Target, a polymerase nucleotidyl transferase domain-containing protein from Methanosarcinales: MKTVWRSRDMKRDFEMFKDDALGIILFGSSARMEDVERSDMDICIVRPANDGLLTGMNRMLGGKYDIKVFENLPLYIMIEIIHDHKIIYGDDIELSAYFYRFRRLWADMVPRVEYNQFDSVGERMILRKRWLHEKKTILGEAGIF

Starting binder: DILKNFLEQKEDLKKWKKQFKELKEEAKKSGDPSDKFRAELFGRFYKFAVKEFIKLAKKIKKRIKKENQ

The site is a mostly helical surface of the target, running from Asp91, Asp92 and Ile93 past Tyr100, Arg103, Trp106 and Ala107 to a loop at Val113 and Glu114, followed by Tyr115. His83 lies on a neighboring helix. The binder has 69 residues in two helices, so every residue numbered above 69 belongs to the target. All structures and binding effects here come from computation, and none has been measured.

The first mutant is I2V/W16I/F48S. In the starting binder, Ile2 touches target Ile93, Trp16 lies against Tyr100, Arg104 and Ala107, and Phe48 contacts Ile82, His83 and Arg103. Predicted binding is reduced, and the complex cannot be modelled reliably. Losing hydrophobic surface on both helices may be responsible, but the three effects cannot be separated.

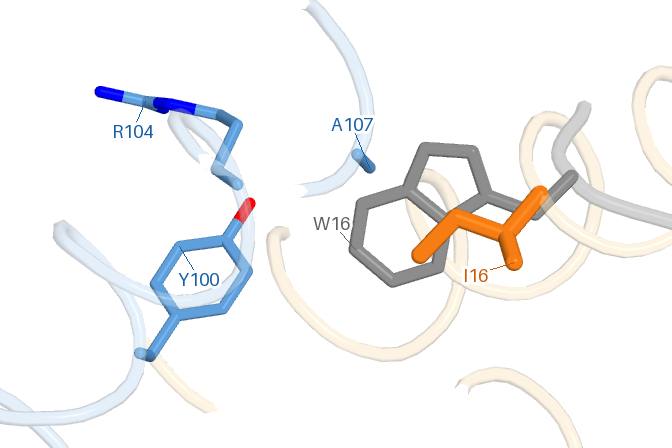
W16I beside target Tyr100, Arg104 and Ala107, with the old side chain in gray, the new one in orange and target residues in blue. Each close-up shows one of several predicted models, with close polar atoms joined by dashes; only those that persist from model to model count as bonds in the text.

F48N changes only the helix 2 phenylalanine that meets target Ile82, His83 and Arg103. Predicted binding is improved, and this becomes the best design so far. Asn48 keeps just the His83 contact, while the backbone of binder Glu8 gains a hydrogen bond to Tyr100. A small, neutral amide may suit these partly polar surroundings better than a ring, letting the helices settle differently.

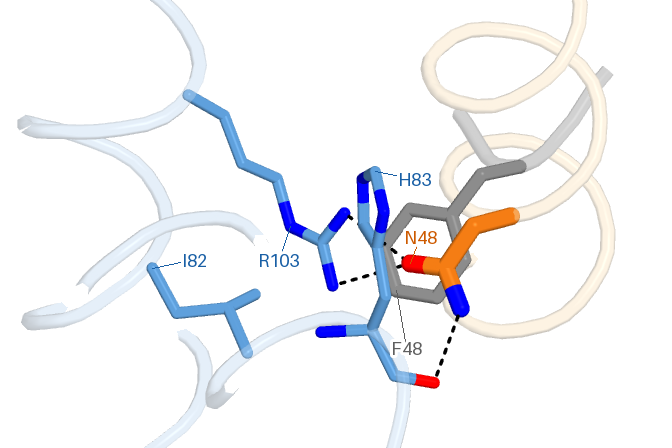
F48N with target Ile82, His83 and Arg103.

S34F replaces a helix 2 serine that hydrogen-bonds to target Glu114 and the Tyr115 backbone. The mutation is predicted to be severely damaging. Phe34 reaches Val113, Glu114, Tyr115 and Phe118, but forms neither hydrogen bond. Binder Phe37 also loses Val113 and Tyr115, and Arg38 loses its salt bridge to Glu114, suggesting that the ring displaces its neighbors.

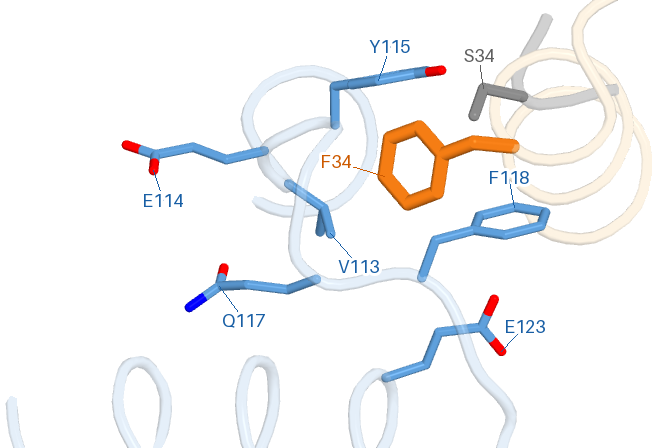
S34F among target Val113, Glu114, Tyr115 and Phe118.

N5D puts a charge on helix 1 where Asn5 rests against target Ala97. It is computed to be unfavorable. Asp5 only grazes Ala97, perhaps because a carboxylate is costly to shield from water beside a methyl group.

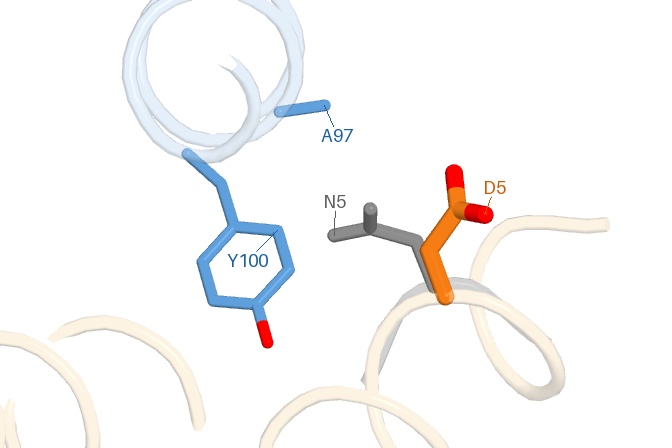
N5D near target Ala97 and Tyr100.

S34H is another replacement of the serine bonded to target Glu114 and Tyr115. Predicted binding is reduced. His34 keeps the bond to the Tyr115 backbone and leans on that residue, but the Glu114 bond goes, as does the one from binder Arg38 to the Pro111 backbone. Even a polar ring seems too bulky here.

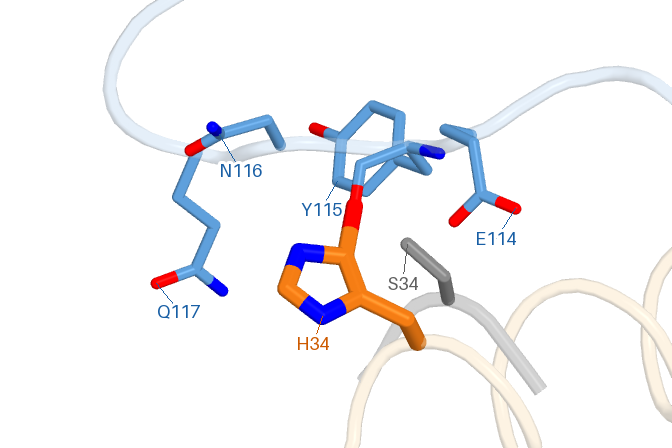
S34H with target Glu114, Tyr115, Asn116 and Gln117.

In E8Y/L41F/R63E, the backbone of Glu8 starts out bonded to target Tyr100, Leu41 sits against Trp106 and Val110, and Arg63 pairs with Asp91 while touching Ile93. The combination is computed to be highly unfavorable, and no dependable binding mode emerges. Charge repulsion between Glu63 and Asp91 is plausible, as is crowding at position 41, but neither is tested alone.

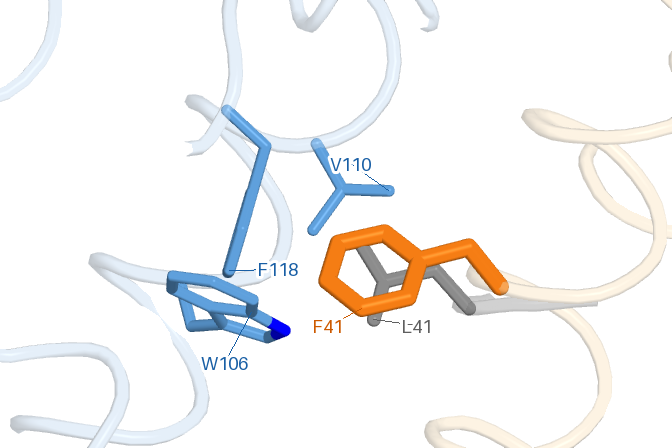
L41F beside target Trp106, Val110 and Phe118.

F45I exchanges the aromatic ring that lies across target Arg103, Trp106 and Ala107 for a branched side chain. It is predicted to be damaging. Ile45 keeps Trp106 and Ala107 and picks up Val110, but loses Arg103. Binder Ser34, Arg38 and Phe42 gain contacts, while Phe37 leaves Val113 and Tyr115 and the Glu8 bond to Tyr100 disappears. The flat ring probably spans this patch in a way isoleucine cannot.

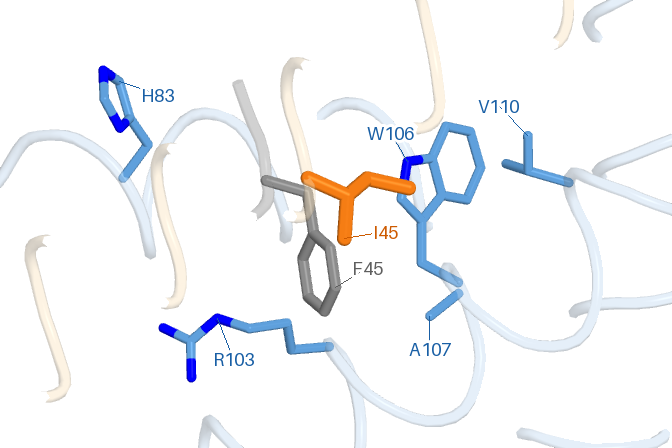
F45I with target His83, Arg103, Trp106, Ala107 and Val110.

The next mutant is S34N/R44E/A57G. Ser34 bonds to target Glu114 and Tyr115, Arg44 forms a salt bridge with Glu80, and Ala57 has no lasting contact. Predicted binding is essentially unchanged, and the mutations are not kept. Asn34 retains the Tyr115 backbone bond and touches Glu114 and Tyr115, and binder Phe37 gains Glu114. Neither Glu44 nor Gly57 engages the target consistently. The Glu80 salt bridge looks dispensable, although opposing effects could be cancelling.

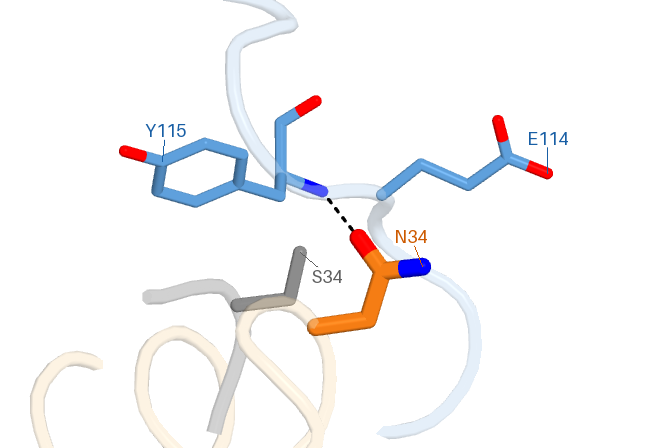
S34N with target Glu114 and Tyr115.

A49M lengthens a helix 2 residue that only brushes target Arg103. Predicted binding is sharply reduced. Met49 reaches Tyr100 and Arg103, but the binder shifts, losing the Glu8 bond to Tyr100 and the Arg38 links to Pro111 and Glu114. In this design, the added contact appears to come at the expense of the overall fit.

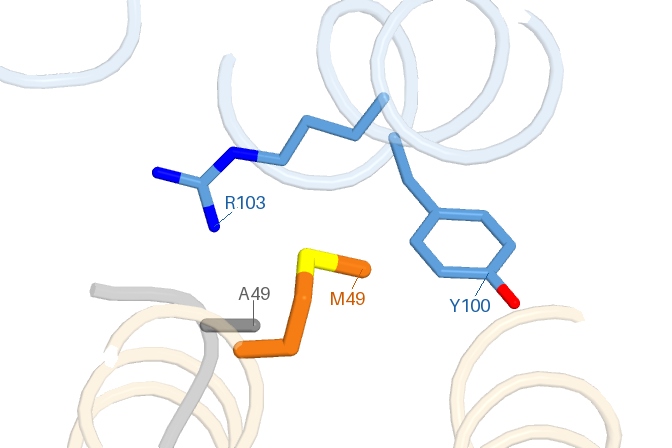
A49M beside target Tyr100 and Arg103.

N48D turns the amide against target His83 into a carboxylate of similar size. This is computed to be unfavorable. Asp48 still touches His83, but the Glu8 bond to Tyr100 is lost. Small size is apparently not enough here, and the side chain may also need to be neutral or able to donate a hydrogen bond.

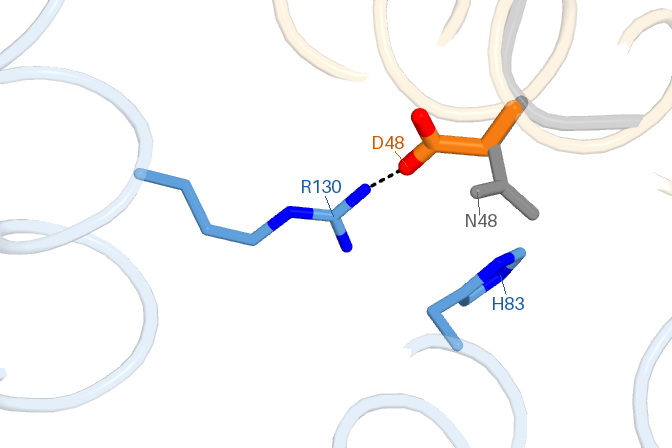
N48D with target His83 and Arg130, the old binder superimposed on the new pose.

F42W enlarges the helix 2 ring that covers target Ala107 and Val110. The mutation is predicted to be damaging. Trp42 trades Val110 for Pro111, and the bonds from binder Ser34 and Arg38 to the backbones of Tyr115 and Pro111 break. The indole probably holds this end of the helix away from the target.

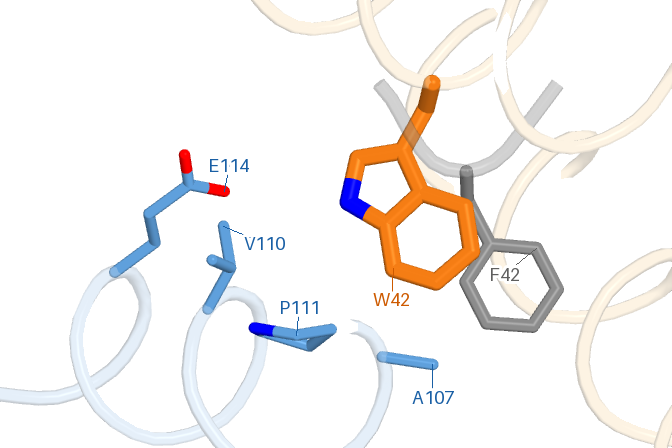
F42W with target Ala107, Val110, Pro111 and Glu114.

E52A trims a helix 2 glutamate that has only marginal contact with target Arg103. Predicted binding is greatly improved, and the mutant, which also carries F48N, becomes the best design so far. Ala52 is just as marginal at Arg103, and binder Ile60 now reaches Ile93. These contacts hardly explain so large a gain. Removing a long, charged group without a firm partner may allow closer approach, and alanine also favors a helix.

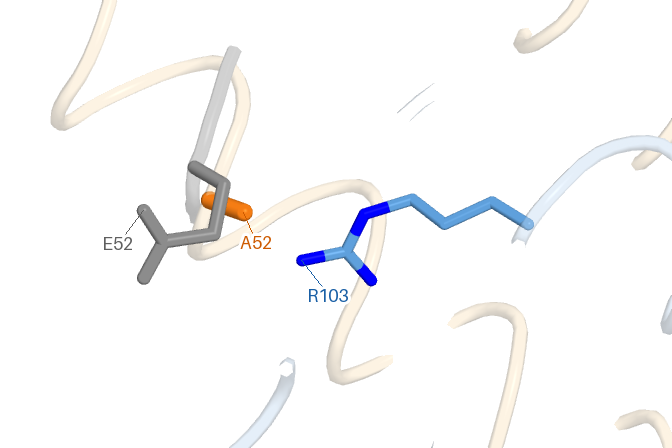
E52A near target Arg103.

F42M puts a flexible side chain in place of the ring on target Ala107 and Val110. It is predicted to be tolerated, with no clear gain, so Phe42 stays. Met42 holds only Val110, while binder Ser34 gains a bond to Glu114 and Leu41 reaches Val113. The position seems to accept a nonaromatic hydrophobic residue more readily than a larger ring.

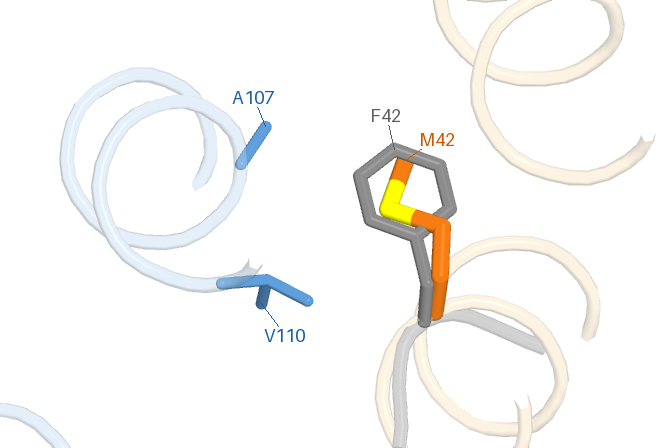
F42M with target Ala107 and Val110.

L56K introduces a charge where Leu56 of helix 2 meets target Ile93. The change is computed to be strongly unfavorable. Lys56 contacts Ser96 instead, leaving Ile93 without its leucine partner. That hydrophobic pairing probably anchors this end of the interface.

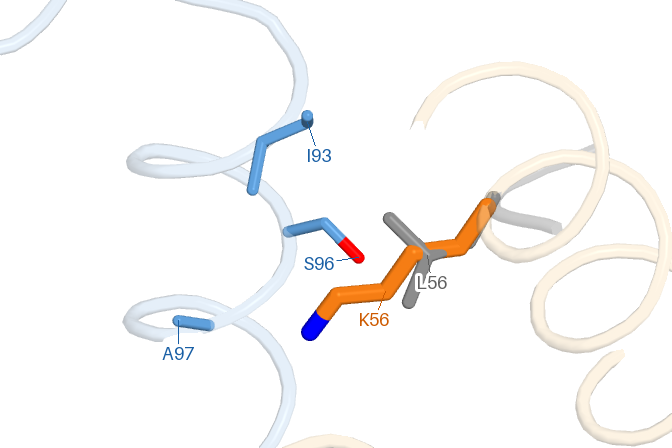
L56K with target Ile93, Ser96 and Ala97.

In I2N/N48I/R63T, Ile2 and Arg63 both begin against target Ile93, with Arg63 also paired to Asp91, and Asn48 touches and hydrogen-bonds to His83. Predicted binding is greatly reduced, and the binder's placement becomes uncertain. The mutations are expected to weaken the cover over Ile93 and remove polar links to Asp91 and His83, but no single one can be blamed.

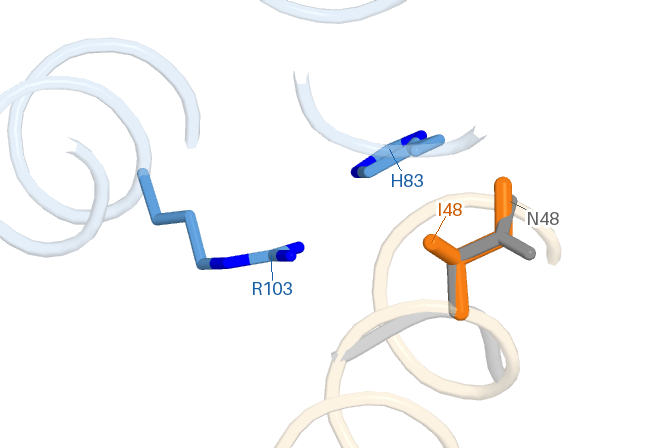
N48I with target His83 and Arg103, the mutant superimposed on the earlier design's pose.

D12Y replaces a helix 1 aspartate that touches and hydrogen-bonds to target Tyr100 and forms a salt bridge with Arg104. Predicted binding is about the same, and Asp12 is retained. Tyr12 lies against both residues and hydrogen-bonds to Arg104, so the new contacts may simply offset the lost ones.

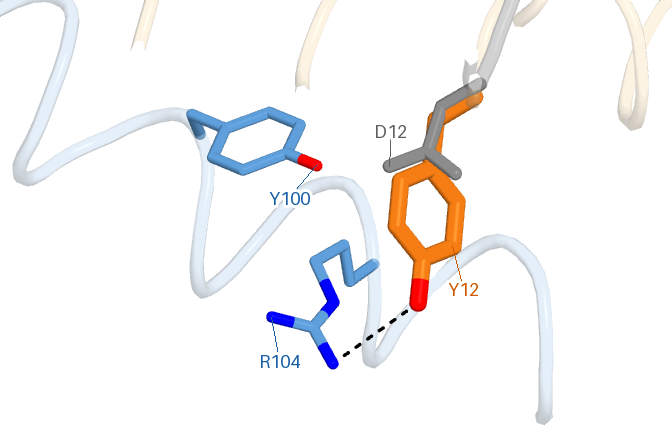
D12Y with target Tyr100 and Arg104.

E8G/A49G/K59S shortens three side chains. Glu8 bonds to target Tyr100 through its backbone, Ala49 skims Arg103, and Lys59 touches Asp92 and Ile93, forming a salt bridge with the aspartate. The set is predicted to be advantageous and joins F48N/E52A in the best design so far. Gly8 keeps the backbone bond, Gly49 lightly contacts His83 and Arg103, and Ser59 hydrogen-bonds to Asp92 while still touching Ile93. Binder Gln9 gains bonds to Ser96 and Arg103, and Phe45 reaches His83, though Asp12 loses its Arg104 salt bridge. Less bulk may let the helices sit closer, but the gain belongs to the three together.

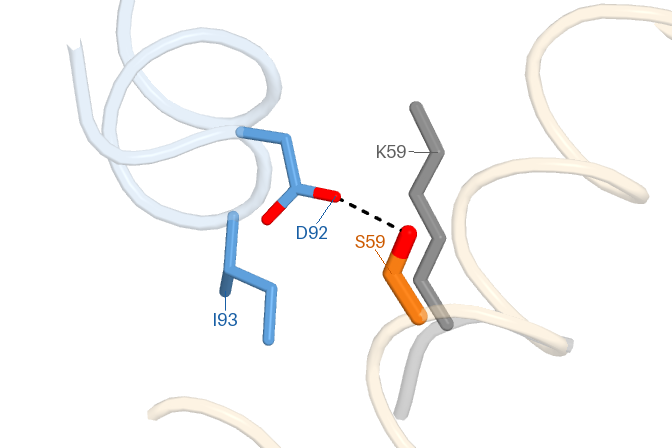
K59S with target Asp92 and Ile93.

G49H places a ring at the glycine lying just within reach of target His83 and Arg103. It is predicted to be tolerated without benefit, and Gly49 stays. His49 rests on Arg103, while binder Phe45 loses His83. Size alone therefore does not explain the earlier Met49 result. Side-chain shape may matter, or the intervening mutations, including E52A, may have made room.

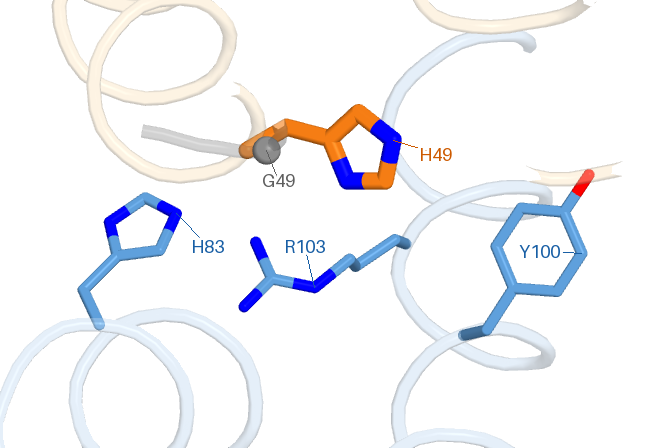
G49H with target His83, Tyr100 and Arg103.

The best design overall carries E8G/F48N/A49G/E52A/K59S. Its interface is modelled with confidence, and its predicted binding is greatly improved over the start.

Final binder: DILKNFLGQKEDLKKWKKQFKELKEEAKKSGDPSDKFRAELFGRFYKNGVKAFIKLAKSIKKRIKKENQ

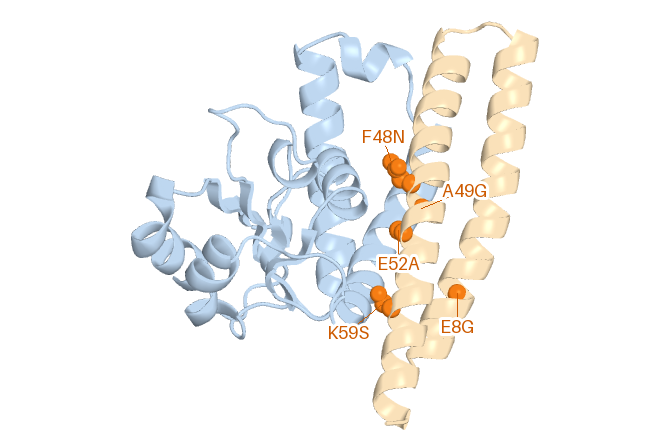
The whole final complex, with the target in pale blue, the binder in pale orange and side chains that differ from the start as orange spheres.

The predictions favor a binder that covers two hydrophobic areas of this target. Around Trp106, Ala107 and Val110, they prefer phenylalanine to isoleucine at binder position 45, and phenylalanine or methionine to tryptophan at 42. Leu41 and Trp16 complete this patch, though neither is tested alone. At target Ile93 they favor hydrophobic Leu56 over lysine, with Ile2 and Ile60 alongside and Ser59 and Arg63 bonding to the neighboring aspartates.

Near target Glu114 and Tyr115, the models favor a small hydrogen-bonding residue at binder position 34, with no ring to disturb Phe37 and Arg38. Facing His83 they favor asparagine at 48 over phenylalanine or aspartate, and near Arg103 alanine at 52 over glutamate. Position 49 shows no predicted gain from added bulk. Along helix 1, Gly8, Gln9 and Asp12 engage Tyr100, with tyrosine also accepted at 12, and neutral Asn5 is preferred to aspartate beside Ala97. The main things to avoid are charges against hydrophobic target residues and larger side chains that add local contacts at the cost of hydrogen bonds elsewhere.